The target was N-(5'-phosphoribosyl)anthranilate isomerase.

Target sequence: MLVKICGLGTAADVEVVAEAGADAMGVVLSGTSPRAVPVELARELVAAAAGALTTVLVVHDLPIDVAVDRAREIGVDVLQLHGYSEADARHAARELPRTWRAASVASGDAVGPHPAVGHLTVGAWGEEVLLLDSHVPGSGEPWDLALLGEPPRGRWLLAGGLSPDNVAAAVAAVRPWGVDVSSGVESTRGVKDHGRIREFVAAALGRSGEQGESGEQGKSGERR

Starting minibinder sequence: MMTPIERLYDLLKRLYAVMTAQANGDPEADAKAAEIEAEIAALPEEEQQKVKGFIKRNAKWVR

Predicted complex (target, then binder):
């Protein structure tokens, strides 16, 4: 199972993510995200991760040709696309070795090979991996796993509202190809909490049960 | 006219596709692999090391 930590901003973040045993790291190149980094910093973070982690450049507001150029210049393994058209996603897939596509699952949508939501099929727009974001906005609740129905076939990532507190249960319930976390391992928006990163990776890989043994079922005292 | 980095990434794209085809048992993959290997051998040593690193990082994910 792939474990991805997204929105890294420092070399220390990269070191912790690699040490914790994650598989992939994301850096955000965007004008609107609290997690966005300049191109020069993105290059440094990717170089720090080389050989240890799959590196992912995350974009959502750049013209697709610019995003492709930045992926090459920075030297990432993967370009991850948020909010791009089918034509743009297919363009990136022709130009780069690996592309991932994010899609949102709205309340009431069916997921998987169901004919009504064909764009939620892995590879529908040429991507290698589909990242499904099903976080319920404003609720403070983790993923409502009932929204998934039948999980998609192929390489898909469960994303949105994951944290050390809920990832083990989410993995057990839907058995994704991988998981992605950003804010759920932060102390404040855009700042990673290294202890929470270690907890998240351990929980996602099925190792957290030994660490949180306090006499309760849940991990009391864990936060945002 | 492709720049050196654009040519390297075109090769990496074709390499990843061949690695995936080999993992999936495509009968034409070995012939394509031989063509890619010849292209890699013709690269400057620094770029050959980048390709080696790419293979090492991505081989786990083609299966």
């Amino acid at each position: 199972m792939l474990v991805k930590i997204c929105g890294l901003g420092t070399a220390a973040d990269v070191e912790v993510v690699a040490e914790a045993g994650a598989d992939a790291m994301g850096v955000v190149l965007s004008g609107t995200s609290p997690r966005a980094v300049p191109v020069e910093l993105a290059r440094e973070l990717v170089a720090a991760a080389a050989g240890a982690l799959t590196t992912v450049l995350v974009v959502h507001d750049l013209p697709i040709d610019v995003a492709v150029d930045r992926a090459r210049e920075i030297g990432v393994d993967v370009l991850q696309l948020h909010g791009y058209s089918e034509a743009d996603a297919r363009h990136a897939a022709r130009e780069l070795p690996r592309t991932w596509r994010a899609a949102s699952v709205a309340s009431g949508d069916a997921v998987g090979p169901h004919p009504a939501v064909g764009h939620l099929t892995v590879g529908a727009w040429g991507e290698e991996v589909l990242l499904l974001d099903s976080h319920v906005p404003g609720s403070g609740e983790p993923w409502d796993l009932a929204l998934l129905g039948e999980p998609p076939r192929g390489r898909w990532l469960l994303a949105g509202g994951l944290s050390p507190d809920n990832v083990a249960a989410a993995v057990a319930a839907v058995r994704p190809w991988g998981v992605d976390v950003s804010s759920g391992v932060e102390s404040t928006r855009g700042v990673k909490d290294h202890g929470r990163i270690r907890e998240f990776v351990a929980a996602a890989l099925g190792r957290s049960g030994e660490q949180g043994e306090s006499g309760e079922q849940g991990k009391s005292g864990e936060r945002r | 006219m492709m720049t050196p980095i654009e040519r390297l990434y075109d090769l990496l794209k074709r390499l990843y596709a061949v690695m995936t085809a080999q993992a999936n048992g495509d009968p034409e993959a070995d012939a394509k692999a031989a063509e890619i290997e010849a292209e890699i051998a013709a690269l400057p040593e620094e770029e050959q090391q980048k390709v080696k690193g790419f293979i090492k990082r991505n081989a786990k994910w083609v299966r």

All structures and effects on binding described here were computed from predicted complexes, and none was measured.

When R7K was introduced into the starting binder, predicted binding improved greatly. Position 7 lay in the binder's first helix, and neither arginine nor lysine made a steady contact with the target there. The edit also preserved the positive charge, so the contacts did not explain the gain. This mutant became the reference.

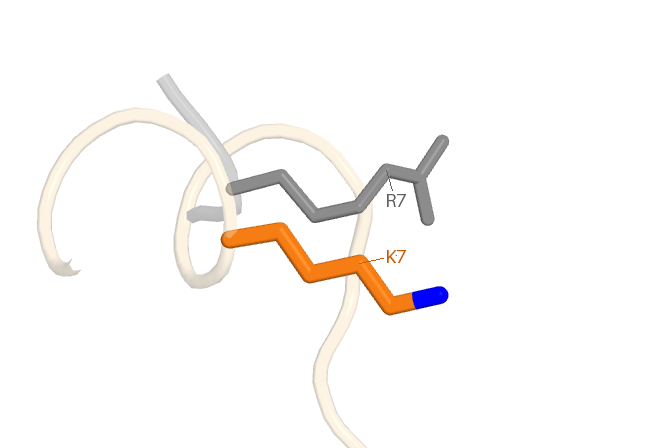
R7K, with no target residue near enough to draw; close-ups show the old side chain in gray, the new one in orange and target residues in blue. Here and below, any dashes link polar atoms that lie close in one sampled model; the discussion ignores those that don't recur across predictions.

The computed result for N58D+R63K was much weaker binding, and the mutant could not be placed reliably on the target. In the reference, N58 in the binder's third helix hydrogen-bonded to target D77 and R98, while the terminal R63 formed a backbone hydrogen bond with target R155. Aspartate lacks asparagine's donor group and would probably be repelled by D77. R63K was the milder change, but the two were not separated.

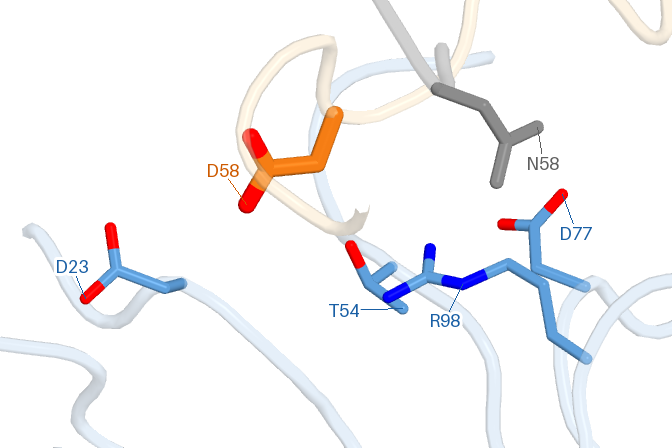
N58D overlaid on the reference pose, with target D23, T54, D77 and R98.

Introducing K13E+W61R sharply decreased the predicted affinity and left no dependable binding pose. K13, in the binder's first helix, had rested against target R94, L96 and P97. W61, in its third helix, had packed against target L2, D23 and W177 and hydrogen-bonded to T54, with a backbone hydrogen bond to R155. One edit reversed a charge and the other replaced a broad aromatic ring with a flexible cation, so either could have been responsible.

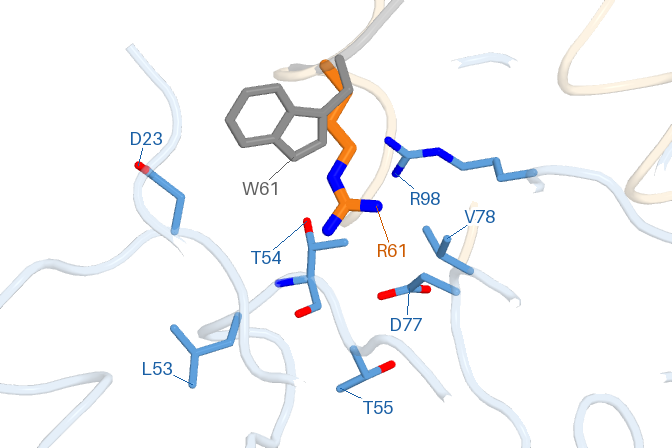
W61R overlaid on the reference pose, with target residues including D23, T54, D77 and R98.

With R57E in the reference, modelled binding was greatly weakened and the binder's placement became uncertain. R57, in the third helix, had lain against target G51 and D77 and formed a salt bridge with the latter. Glutamate presumably turned that attraction into repulsion between two carboxylates.

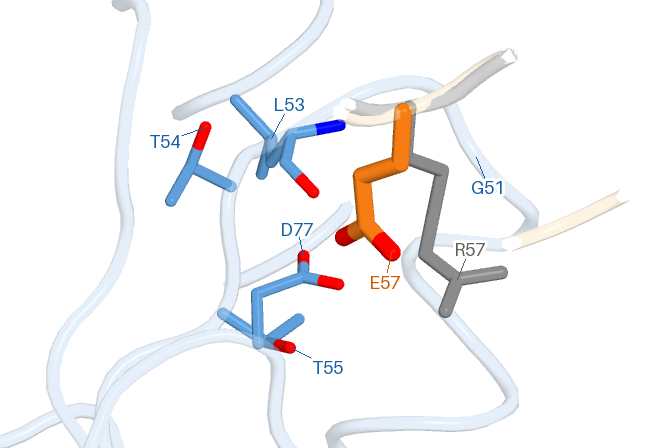
R57E overlaid on the reference pose, near target G51, L53, T54, T55 and D77.

For I5R+K32E, the calculation gave tighter binding. I5, in the binder's first helix, had packed only against target R72, whereas the longer arginine also reached E73 on the same target helix. Its positive charge may have suited that glutamate, although no salt bridge appeared. Position 32, in the binder's second helix, had no steady target contact before or after.

Elsewhere, binder E6 came to pack against target R72, and binder Y9 gained packing on target G75 and a hydrogen bond to the V76 backbone. Binder R57 lost its contact with target G51, and binder W61 its hydrogen bond to target T54. Closer seating of the first helix may have outweighed these losses, but neither edit could be credited alone. Both were carried into the new reference.

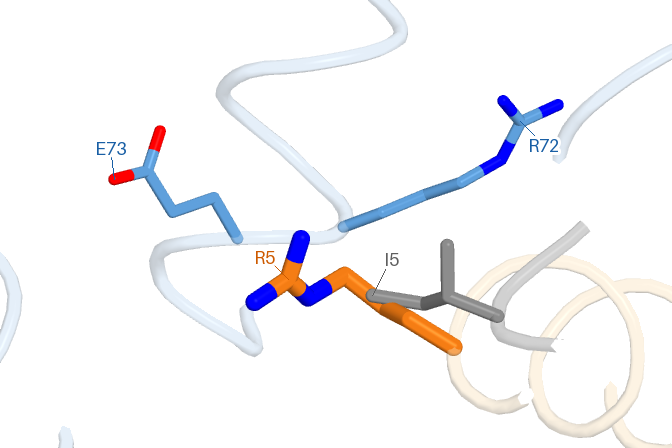
I5R beside target R72 and E73.

Introducing Y9K lowered the expected affinity substantially, and no convincing complex emerged. Y9, in the binder's first helix, had packed against target R72, G75, L96 and P97 while hydrogen-bonding to the V76 backbone. Lysine probably could not replace a flat ring that both covered this surface and presented a hydroxyl to it, and its charge may have been unwelcome near R72.

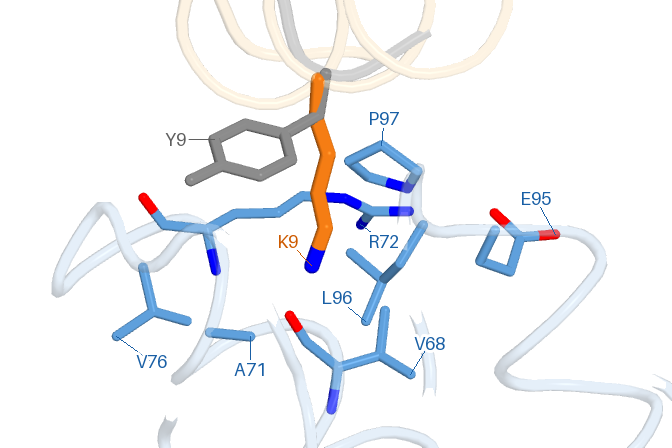
Y9K overlaid on the reference pose, with target residues including R72, V76, L96 and P97.

When V62T was placed in the reference, predicted binding was essentially unchanged. V62, at the end of the binder's third helix, had formed a backbone hydrogen bond with target R155. The similarly sized threonine only grazed R155, while binder R57 gained a backbone hydrogen bond with target T54. The changes may have offset each other, or the original bond may have contributed little. The reference kept valine.

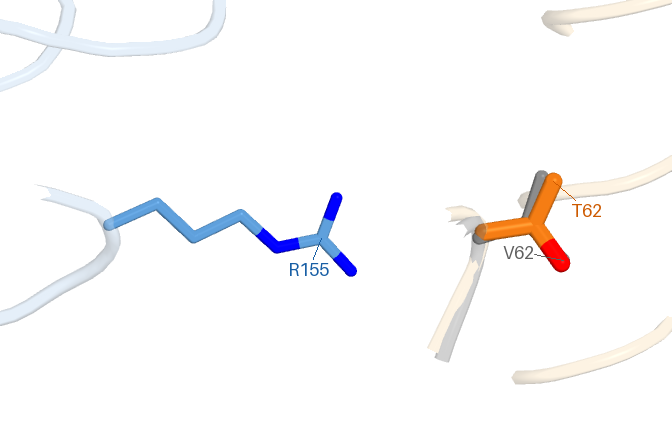
V62T beside target R155.

Computed binding for R57P was far weaker, with no well-defined pose. In the current reference, binder R57 packed against target A50 and L53, hydrogen-bonded to the A50 backbone and retained its salt bridge with D77. Proline offered neither the reach nor the charge for these interactions and may also have distorted the helix. Like R57E, this single edit suggested a need for a long, positive side chain.

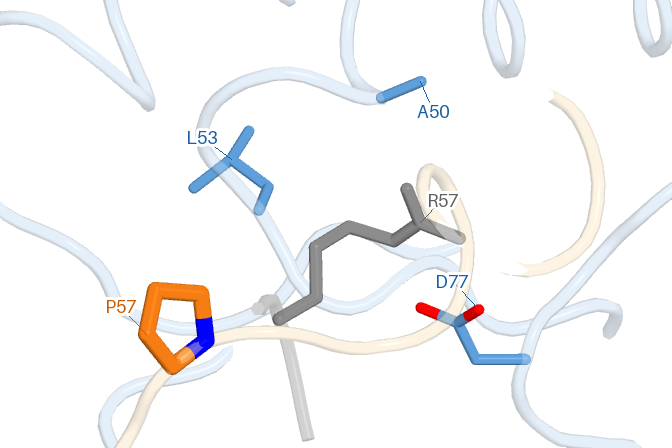
R57P overlaid on the reference pose, near target A50, L53 and D77.

Introducing Y9S+W61R caused a large drop in predicted affinity, and the binder had no reliable position on the target. Serine kept a hydroxyl at position 9 but was probably too short to reach the target's V76 backbone or cover L96 and P97. Arginine at position 61 again removed the ring that lay against target L2, D23 and W177. The mutant lost an aromatic contact on each binding helix, and their separate costs were unresolved.

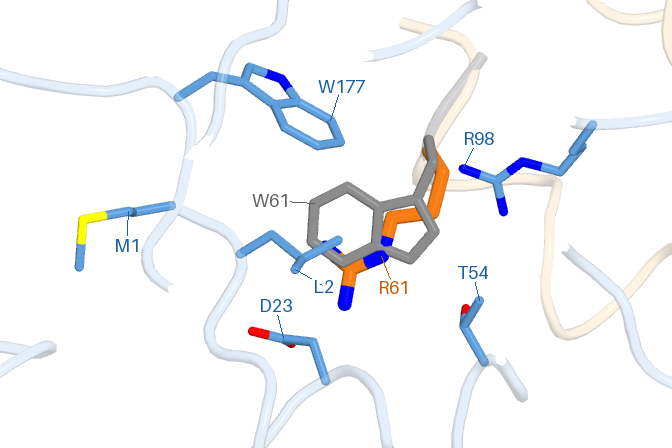
W61R overlaid on the reference pose, with target residues including L2, D23, R98 and W177.

When R5Y+E6S was made in the reference, modelled binding weakened markedly. Binder Y5 still packed against target R72 and E73, as arginine had. Binder E6 had both packed against R72 and formed a salt bridge with it, but serine made only marginal contact. New packing between binder K13 and target R94 did not make up the difference. Removing the charges opposite R72 and E73 was a plausible cause, although neither edit was tested alone.

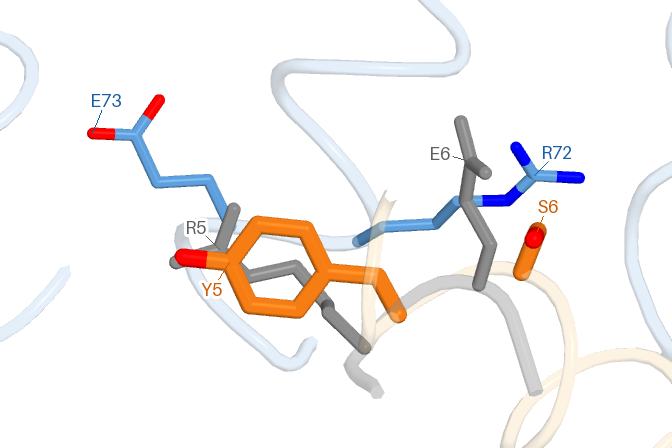
R5Y+E6S beside target R72 and E73.

The prediction for R5N+Y16L was much weaker binding, without a trustworthy pose. Asparagine shortened and neutralized the binder side chain facing target R72 and E73. Y16, farther along the binder's first helix, had packed against target P97, R98 and E128 and hydrogen-bonded to the last two. Leucine has no polar group to maintain such bonds, which may have mattered alongside the loss at position 5.

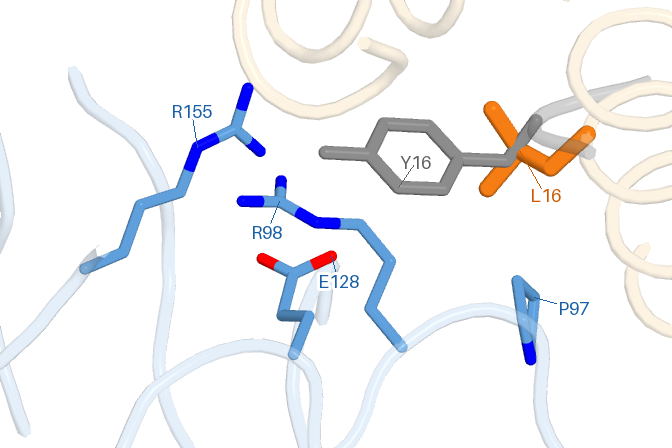
Y16L with target P97, R98, E128 and R155.

Introducing F54L+R57Y greatly reduced the computed affinity and left the binding mode unresolved. F54, in the binder's third helix, had packed against target D77 and P97, and leucine offered a smaller surface with no ring. Tyrosine at position 57 could not form the salt bridge with D77. That loss was consistent with the earlier edits at 57, so the result said little about F54L itself.

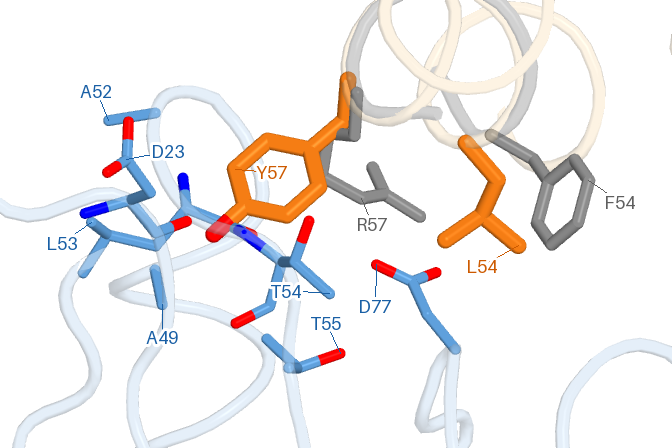
F54L+R57Y overlaid on the reference pose, with target residues including D23, L53, T54 and D77.

With K13F in the reference, predicted binding fell steeply and no credible pose remained. Binder K13 had packed against target L96 and P97 and hydrogen-bonded to the R94 backbone. Lysine could lay its hydrocarbon stem along this surface and donate a hydrogen bond from its tip. The side chains of phenylalanine and of the glutamate tried earlier both lack a donor, which may explain why neither mutant fared well.

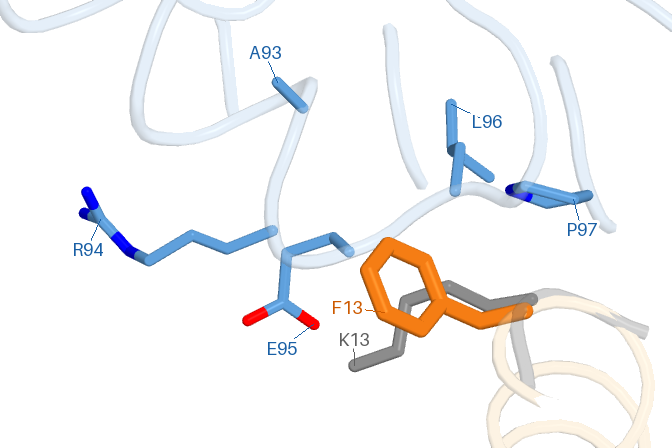
K13F with target A93, R94, E95, L96 and P97.

For L12Y+R57L, computed binding was far weaker and the complex was poorly defined. L12, in the binder's first helix, had packed against target P97, where the larger tyrosine may have caused crowding. Leucine at position 57 could supply nonpolar packing but neither the salt bridge to target D77 nor a side-chain hydrogen bond to the A50 backbone. Losing arginine could have accounted for the result, leaving the effect of L12Y unknown.

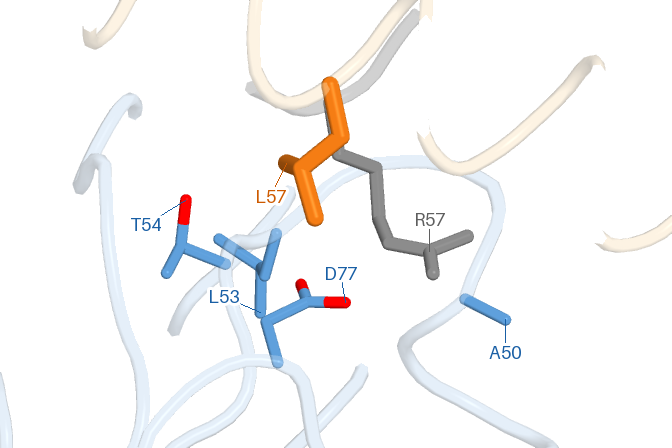
R57L overlaid on the reference pose, near target A50, L53, T54 and D77.

Introducing F54Y+W61Y strongly decreased the predicted affinity, and the binder could not be positioned with confidence. Both edits preserved aromatic character. However, a hydroxyl at position 54 may have fitted poorly against target D77 and P97, and tyrosine at 61 may have been too small to span target L2, D23 and W177 as tryptophan had. The pairing prevented assigning the loss to either edit.

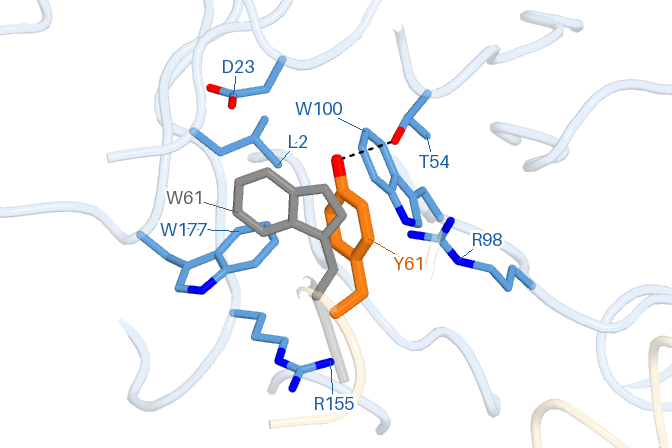
W61Y with target residues including L2, D23, R155 and W177.

The best design overall carried I5R+R7K+K32E. It had a confidently modelled interface and was predicted to bind far better than the starting binder.

Final sequence: MMTPREKLYDLLKRLYAVMTAQANGDPEADAEAAEIEAEIAALPEEEQQKVKGFIKRNAKWVR

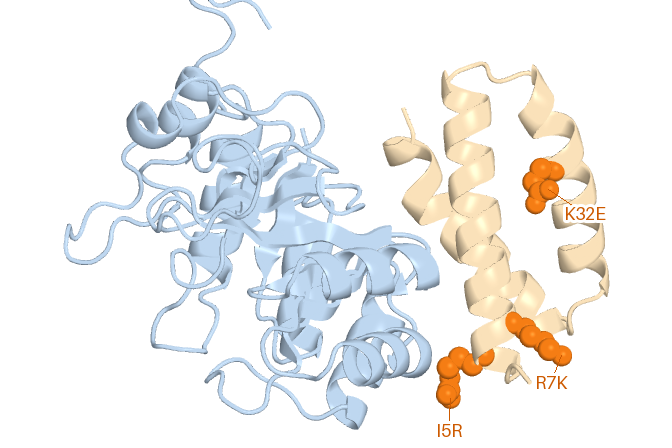
The final complex, with the target in pale blue, the binder in pale orange and the side chains that differ from the start as orange spheres.

The predictions favored a binder that met this target with two helices, combining aromatic packing with well-placed charges. Single edits gave the clearest support for three binder positions: tyrosine at 9 to cover target R72, G75, L96 and P97 and bond to the V76 backbone; lysine at 13 to reach the target's R94 backbone; and arginine at 57 to pair with target D77.

Paired edits gave less specific support for binder R5 and E6 opposite target E73 and R72, binder Y16 at target R98 and E128, and binder N58 at target D77 and R98. They were also consistent with keeping binder L12 and F54 against target P97, and binder W61 against target L2, D23 and W177. Lysine was favored at position 7 for reasons the contacts did not reveal, and position 62 tolerated threonine. The predictions argued against putting acidic side chains near target D77, removing the binder's interfacial salt bridges or hydrogen-bond donors, and shrinking its aromatic side chains.